The target is photoactive yellow protein from Bacteroidota.

Target sequence: MAKTLNFSEQDAFRVLDDAPEVVLDQADFGIIKMTRKGEVMHYNPYESALAGIAPQDALGKNFFTQIAPCTNNFMVAARFMQEEEPVDETIPYVFTYKMTPTKVTLRLLAPRGEDHVYLLVKKE

Starting nanobody, numbered sequentially along its chain: QVQLQESGGGLVQPGGSLRLSCAASGTLFDNSVMGWYRQAPGKERELVASIYVNGYKNYAESVEGRFTISRDNVKNTLYLQMNSLKPEDTAMYYCRDLIDDSWGQGTQVTVSS

Predicted complex (target, then binder):
């Protein structure tokens, strides 16, 4: 039986990092794996369907400047780019998917010393 | 408690211009996504424009190129500059804080020849 990922998982970074990509791709919330500077490393089908961006078209692009420019600010992008504090923060936000404003809950995961980060996106 | 108050609506001829204002109080305005919505008689309320804290903007296709959303974070005020107005723009216009999900009372815009 496949294990179901939880948005509110306690040790979320390690759980996501240990999960096979097929498990990430079965999640019922958005999962973006990227470098601290925003280069997309994985973009799961759930987020792909909402945004209308095929996963292969997202790979290698900058999330903050090319995929979701609304996140290029002190609330999201800057939190990932700083390395002074570990980040596990959950914040309310609004993405505009295809001109439809959608309230989301974002979870920002950027532990100290890691070369990649996760953004989780839960549609409310 | 967030309070939003629109102003600047009125009656204008086709091709004319209006500037709507929305004064915000009790909000973390500079951390929020703000938007203008409109509702014509018998229609659903629709998004006209939104603006993120970083200045990223979205416009409905029907108003793009004619309307400009802007914000003044010092005055906690949201603006909508409406140019080249058409009869189809006639509606009640509402200011909204999309994070807090707060609405203003609306200001009427009527474009009539």
């Amino acid at each position: 039986m496949a294990k179901t990922l939880n948005f509110s998982e306690q040790d979320a970074f390690r759980v996501l990092d240990d999960a096979p990509e097929v498990v990430l791709d079965q999640a019922d919330f958005g999962i973006i794996k990227m470098t601290r500077k925003g280069e997309v490393m994985h973009y799961n089908p759930y987020e792909s369907a909402l945004a209308g961006i095929a996963p292969q078209d997202a790979l290698g692009k900058n999330f903050f400047t090319q995929i979701a420019p609304c996140t290029n600010n002190f609330m999201v992008a800057a939190r990932f780019m700083q390395e002074e504090e570990p980040v596990d923060e959950t914040i309310p936000y609004v993405f505009t998917y295809k001109m439809t404003p959608t309230k989301v809950t974002l979870r920002l995961l950027a532990p100290r010393g890691e070369d990649h980060v996760y953004l989780l996106v839960k549609k409310e | 408690q967030v309070q939003l108050q629109e102003s600047g609506g009125g009656l204008v001829q086709p091709g004319g211009s209006l500037r709507l204002s929305c004064a915000a109080s009790g909000t973390l305005f500079d951390n929020s996504v703000m938007g203008w919505y409109r509702q014509a008689p018998g229609k659903e309320r629709e998004l006209v424009a939104s603006i993120y804290v970083n200045g990223y903007k979205n416009y409905a296709e029907s108003v793009e190129g004619r309307f400009t959303i802007s914000r003044d974070n010092v005055k906690n005020t949201l603006y909508l500059q409406m140019n080249s107005l058409k009869p189809e723009d006639t509606a009640m216009y509402y200011c909204r804080d999309l994070i807090d999900d707060s609405w203003g009372q609306g200001t009427q815009v009527t474009v009539s020849s």

All structures and binding effects described here are computed, and none is measured.

## Step 1: Leu98 to Asp

Q: True or false: with Leu98 to Asp, the binder is predicted to bind less well than the template, meaning the best design so far?

A: True, and by a wide margin. Leu98, in the binder's CDR3 loop, rests against the target's Val94 and Pro101. With Asp there, the prediction finds no reliable way to seat the binder. These partners are nonpolar, so the likely cost is twofold: a hydrophobic contact disappears, and a charged group has to give up water with little in return. The template keeps Leu98.

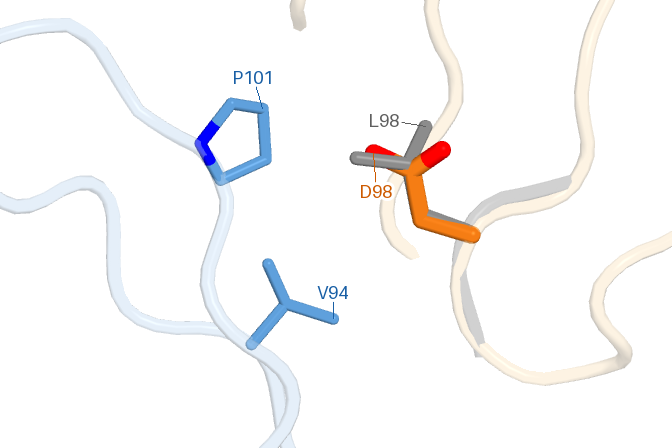
Leu98 to Asp near target Val94 and Pro101, with the variant laid onto the template's pose; in the close-ups the old side chain is gray, the new one orange and the target's residues blue. Only one of the repeated predictions is pictured each time, with dashes for its possible hydrogen bonds; the text goes by what most predictions agree on, which may be fewer bonds.

## Step 2: Tyr52 to Phe

Q: Does Tyr52 to Phe leave the binder's predicted affinity intact?

A: No, predicted affinity drops. Tyr52 in CDR2 lies against the target's Cys70, Tyr93 and Val94, and it hydrogen bonds to the backbone of Val94 and Thr96 as well as to the Thr96 side chain. Phe keeps the ring but lacks the hydroxyl, and the variant's placement on the target becomes uncertain. Since the hydroxyl is the only difference, its hydrogen bonds probably help fix the binder in position. Tyr52 stays.

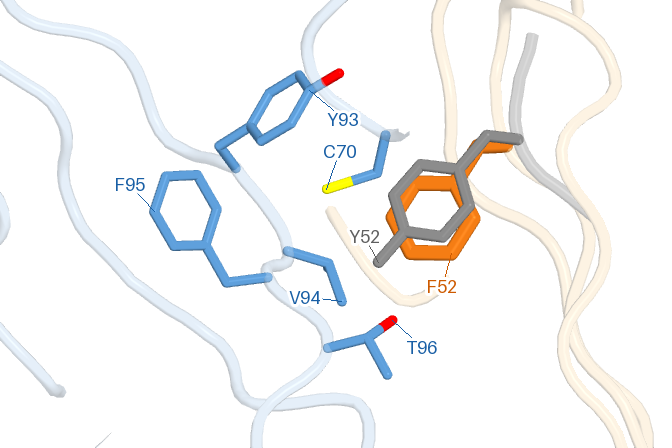
Tyr52 to Phe, shown with target Cys70, Tyr93, Val94 and Thr96.

## Step 3: Tyr56 to Trp

Q: Would Tyr56 to Trp help or hurt the interaction with the target?

A: Hurt, according to the prediction. The binder's Tyr56, also in CDR2, covers Pro69 and Cys70 in a helical part of the target. Aromatic rings often sit well against proline, yet the Trp variant settles into no dependable binding position. Its larger double ring may fit this patch less well than tyrosine does. The mutation is dropped.

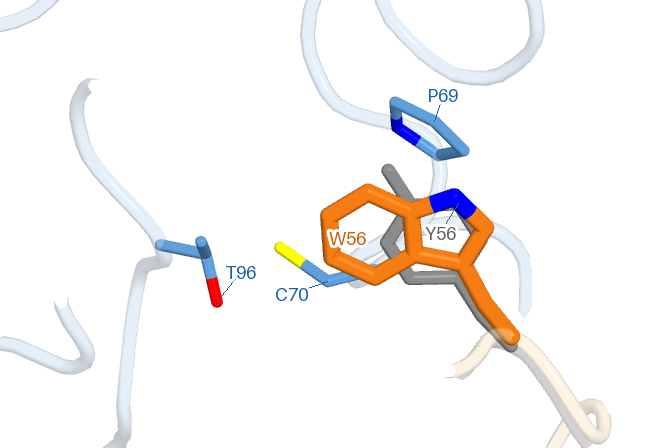
Tyr56 to Trp beside target Pro69, Cys70 and Thr96.

## Step 4: Tyr52 to Lys

Q: Should Tyr52 to Lys be considered a gain-of-binding variant?

A: No, it is predicted to lose a great deal of binding. The ring that meets the target's Cys70, Tyr93 and Val94 is gone, as is the hydroxyl that reaches Val94 and Thr96, and no convincing complex emerges. Lys can donate hydrogen bonds, but its flexible chain and positive charge seem a poor substitute among these uncharged residues. The template is unchanged.

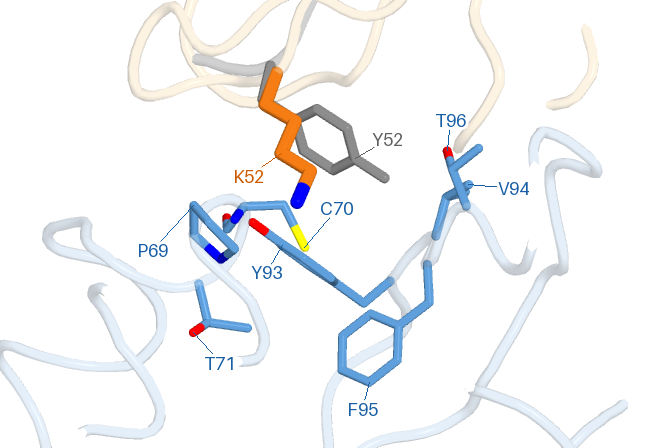
Tyr52 to Lys, laid onto the template's pose, with target residues including Cys70, Tyr93, Val94 and Thr96.

## Step 5: Val53 to Tyr

Q: Is Val53 to Tyr bad news for binding?

A: No, the predicted news is neutral. Val53 in CDR2 leans on the target's Asn73 and Phe74, whereas Tyr only grazes Phe74. Elsewhere, the binder's Ile99 picks up a contact with target Val94. That gain may offset the loss, or position 53 may simply contribute little. With no clear advantage for Tyr, the template retains Val.

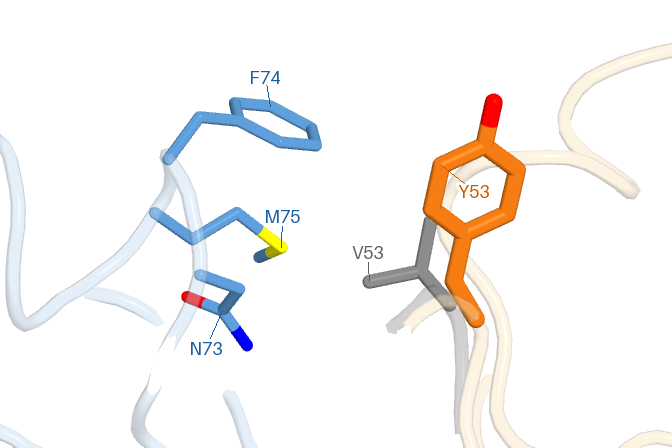
Val53 to Tyr next to target Asn73, Phe74 and Met75.

## Step 6: Asn58 to Leu

Q: How does Asn58 to Leu affect this binder compared with the template?

A: It probably underperforms the template in predicted binding. The binder's Asn58, in CDR2, sits against Thr96 in a target loop, and with Leu the model is unsure where the binder belongs. Leu is similar in size to Asn, but its side chain cannot hydrogen bond. A plausible reading is that the surroundings of Thr96, with its hydroxyl and backbone groups, suit a polar neighbor. Asn58 remains.

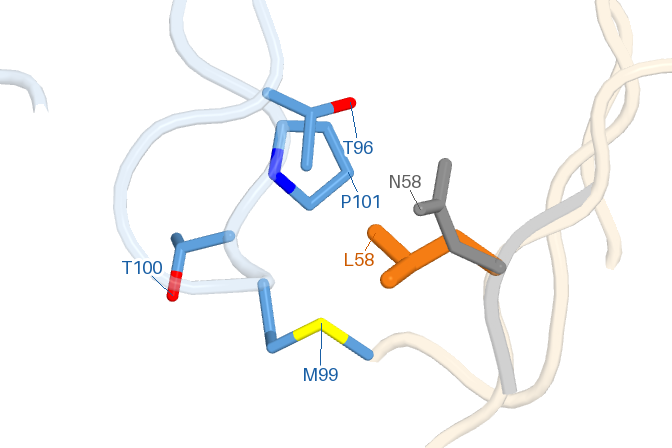
Asn58 to Leu near target Thr96, Met99 and Pro101.

## Step 7: Ser50 to Ala

Q: True or false: with Ser50 to Ala, the binder no longer binds as well as the template?

A: False; it is now predicted to bind better. Position 50, at the start of CDR2, only brushes the target's Thr96, whether it holds Ser or Ala. The new contacts appear elsewhere, with binder Asn54 settling against target Asn72 and binder Ile99 against target Val94. Removing a hydroxyl that has no partner on the target may let the surfaces fit more comfortably, though the contacts at position 50 do not show this. Ala50 enters the template.

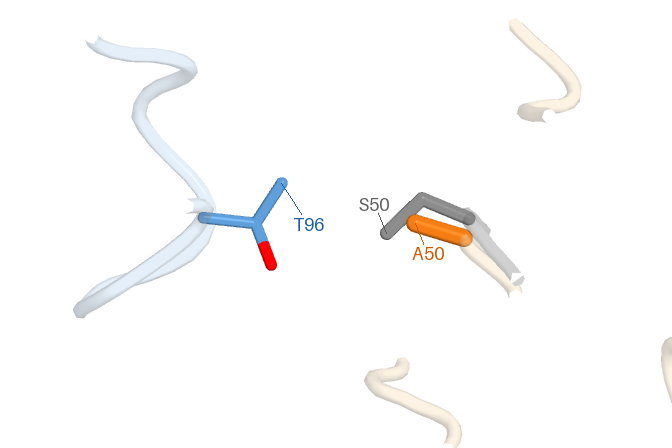
Ser50 to Ala, shown with target Thr96.

## Step 8: Tyr52 to Ser

Q: Does Tyr52 to Ser leave predicted affinity intact?

A: No, it falls sharply. In the current template, Tyr52 presses on the target's Cys70 and Tyr93 and keeps its hydrogen bonds to Val94 and Thr96. Ser has a hydroxyl too, but is presumably too short to deliver it there, and the variant cannot be placed with confidence. Taken with Phe and Lys, this suggests that the site needs both the ring and the hydroxyl at its tip. Tyr52 is retained.

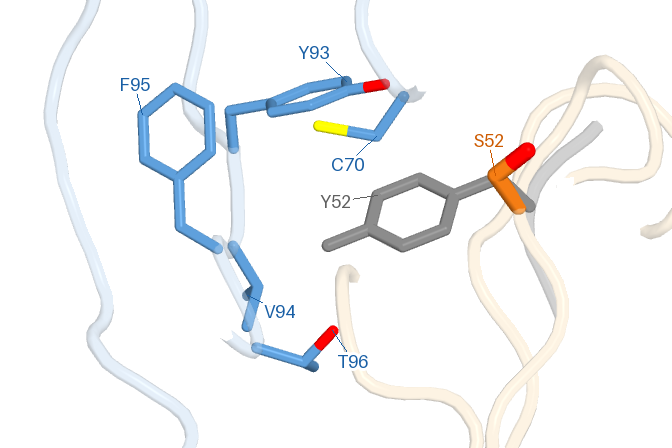
Tyr52 to Ser, laid onto the template's pose, with target Cys70, Tyr93, Val94 and Thr96.

## Step 9: Leu98 to Ile

Q: Would Leu98 to Ile help or hurt the interaction?

A: Hurt, and the predicted loss is large. Leu98 contacts the target's Val94 and Pro101, while the Ile variant yields no trustworthy arrangement of the two proteins. The side chains are isomers, so hydrophobicity alone is unlikely to be the issue. Ile branches closer to the backbone, which could alter its reach or the shape of CDR3. Leu98 stays.

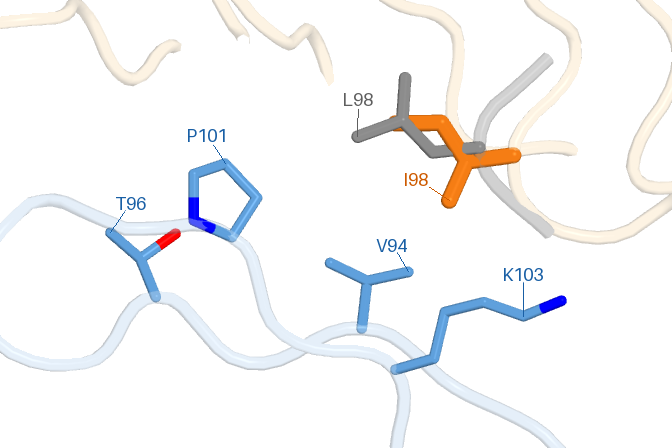
Leu98 to Ile among target Val94, Thr96, Pro101 and Lys103.

## Step 10: Arg96 to Ser

Q: Should Arg96 to Ser be considered a gain-of-binding variant?

A: Yes, it gains predicted binding. Neither Arg nor Ser at this CDR3 position makes lasting contact with the target. Elsewhere, the binder's Asn58 gains a hydrogen bond to the backbone of target Thr96, and the binder's Ile99 loses touch with target Pro92. The effect seems indirect: removing a long, charged side chain may let the binder sit a little differently. Ser96 joins Ala50 in the template.

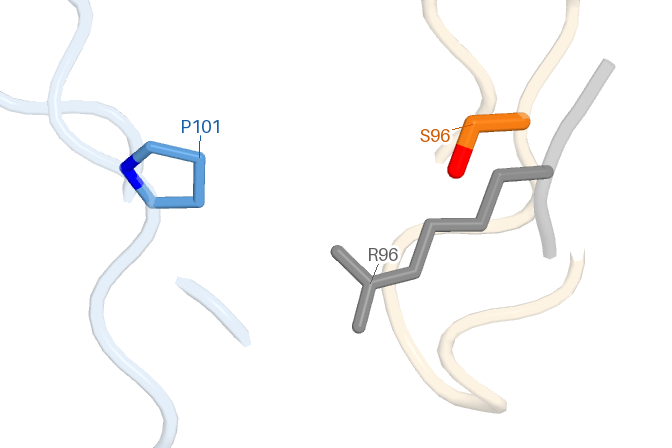
Arg96 to Ser in the binder, shown with target Pro101.

## Step 11: Ile99 to Phe

Q: Is Ile99 to Phe bad news for binding?

A: No, it is good news: predicted binding rises. Ile99 in CDR3 lies on the target's Tyr93 and Val94, and its backbone hydrogen bonds to target Lys103. Phe instead rests on Pro92 and Val94, without that bond. Other contacts also lapse: binder Val53 leaves target Phe74, binder Asn54 leaves target Asn73, and binder Leu98 leaves target Val94.

A broad, flat ring may cover the nonpolar Pro92 and Val94 well enough to outweigh these losses, although the contacts alone would not suggest a gain. Phe99 is carried forward.

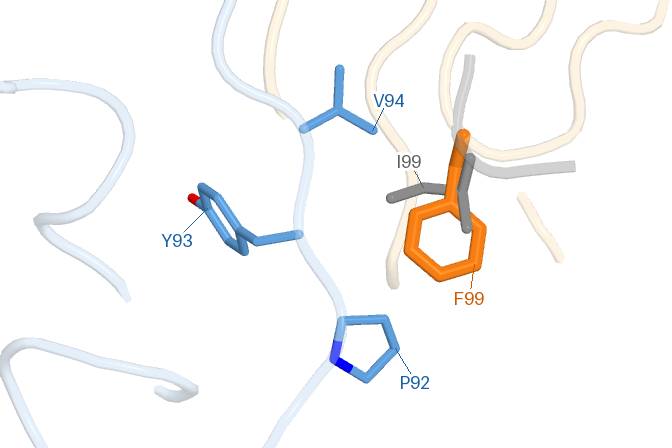
Ile99 to Phe against target Pro92, Tyr93 and Val94.

## Step 12: Ala50 to Met

Q: How does Ala50 to Met compare with the template?

A: It probably falls far short of the template in predicted binding. The binder's Ala50 is in only light contact with the target's Thr96 and Met99, and with Met no well-defined complex is found. A light contact need not mean there is room to spare. Since Ala also does better than Ser, the position seems to suit a very small, nonpolar side chain. Ala50 is kept.

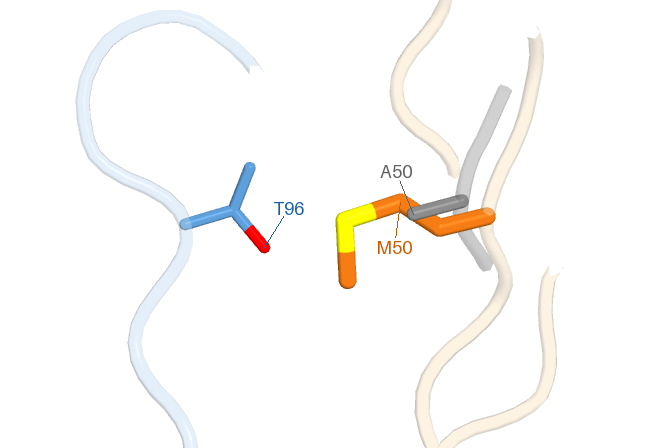
Ala50 to Met beside target Thr96.

## Step 13: Tyr59 to Gln

Q: True or false: with Tyr59 to Gln, the binder no longer binds as well as the template?

A: False; it is expected to bind about as well. Tyr59, at the end of CDR2, just skims the target's Met99, and Gln does the same. Exchanging a ring for an amide makes little difference, which suggests that this side chain is peripheral to the interface. The template keeps Tyr59.

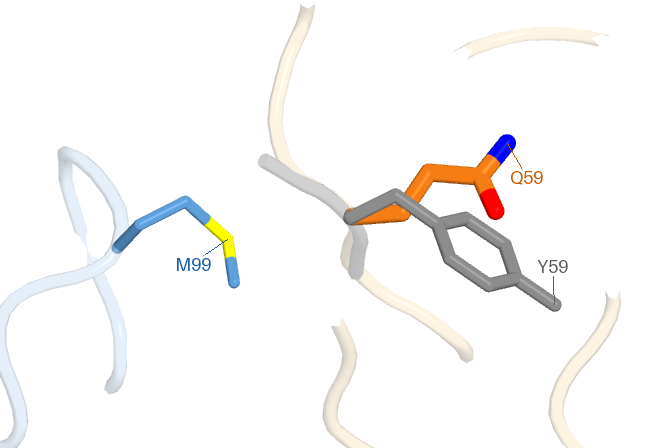
Tyr59 to Gln near target Met99.

## Step 14: Phe29 to Ser

Q: Does Phe29 to Ser leave predicted affinity intact?

A: Better than intact: predicted affinity actually increases. Position 29 in CDR1 has no persistent target contact before or after the mutation. However, the binder's nearby Asn31 gains a hydrogen bond to the backbone of target Pro92. Binder Tyr52 and Leu98 also gain packing against target Thr96 and Pro101, respectively, while binder Val33 parts from target Val94. Removing a bulky ring may let CDR1 rearrange and the binder settle differently. Ser29 goes into the template.

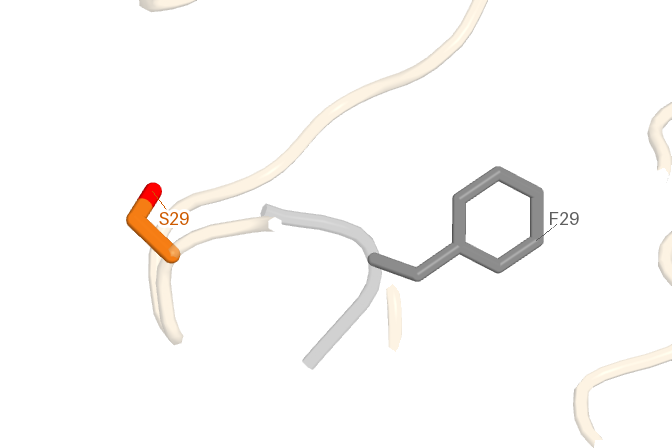
Phe29 to Ser, with the old binder laid onto the new pose and no target residue close enough to be drawn.

## Step 15: Leu98 to Tyr

Q: Would Leu98 to Tyr help or hurt the interaction?

A: Hurt, severely, in the prediction. The binder's Leu98 now rests on the target's Pro101, and the Tyr variant has no credible docked position. A ring is welcome next door at position 99, but it may be too bulky here. With Asp, Ile and Tyr all faring so poorly, the site appears to depend on leucine's particular shape as well as its nonpolar character. The mutation is discarded.

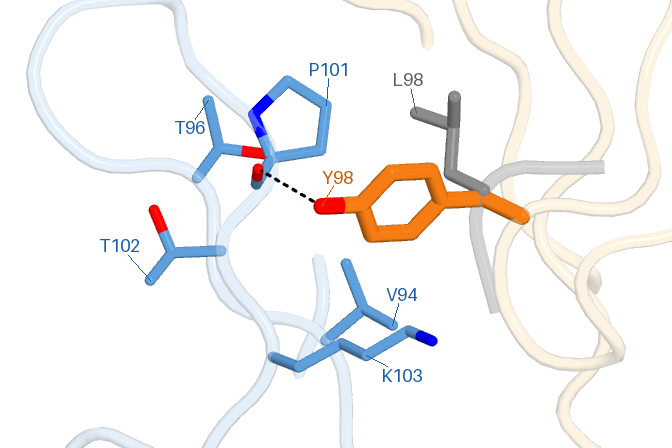
Leu98 to Tyr with target Val94, Thr96, Pro101 and Lys103.

## Step 16: Tyr56 to Val

Q: Should Tyr56 to Val be considered a gain-of-binding variant?

A: No, it loses predicted binding. Val still touches the target's Pro69 and Cys70, as Tyr does, but the binder's Asn58 loses its hydrogen bond to the backbone of target Thr96. The smaller side chain probably covers less surface and may support CDR2 less firmly. Because the larger Trp also does worse, Tyr seems well matched to this patch, and it stays.

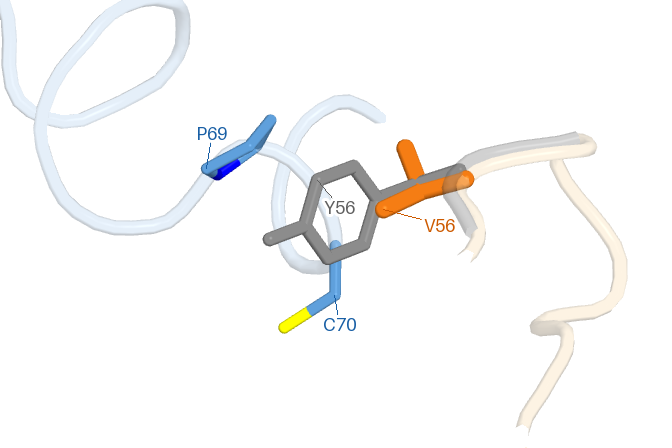
Tyr56 to Val against target Pro69 and Cys70.

## What this target wants

The best design is the template from step 14, carrying Phe29 to Ser, Ser50 to Ala, Arg96 to Ser and Ile99 to Phe. It is predicted to bind far better than the starting nanobody, with a confidently modelled interface.

Final sequence: QVQLQESGGGLVQPGGSLRLSCAASGTLSDNSVMGWYRQAPGKERELVAAIYVNGYKNYAESVEGRFTISRDNVKNTLYLQMNSLKPEDTAMYYCSDLFDDSWGQGTQVTVSS

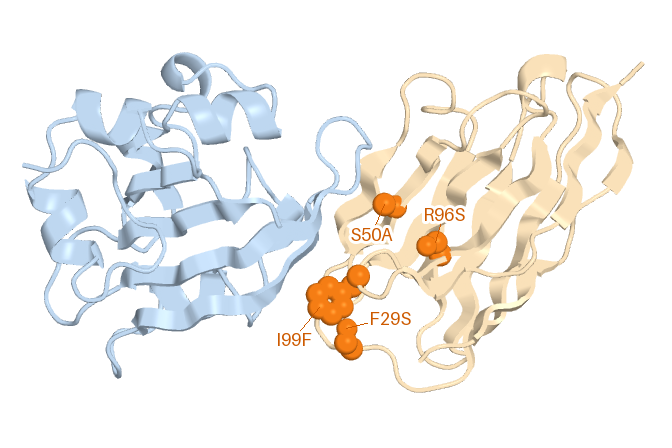
The whole final complex, with the target pale blue, the binder pale orange and the side chains that differ from the start as orange spheres.

In CDR2, the predictions favor Tyr52, which packs against the target's Cys70 and Thr96 and hydrogen bonds to Val94 and Thr96. They also favor Tyr56 over target Pro69 and Cys70, a polar Asn58 bonding to target Thr96, and a small Ala50. In CDR3, they favor Leu98 on target Pro101 and an aromatic Phe99 across target Pro92 and Val94.

Other binder residues complete the modelled interface, though no step tests them. Asp30 and Asn31 lie on target Met75, Asn31 bonds to the backbone of Pro92, and Asn54 bonds to the backbone of Pro69 and Asn72. Framework Leu47 covers the target's Met99 and Pro101, and binder Asp101 forms a salt bridge with target Lys103.

Away from direct contact, the predictions prefer Ser to the bulky original residues at binder positions 29 and 96, and they are indifferent to the mutations tried at 53 and 59. They argue against bulk at 50, a nonpolar Leu at 58, a larger or smaller substitute for Tyr56, and replacing Tyr52 or Leu98, even with a close chemical relative.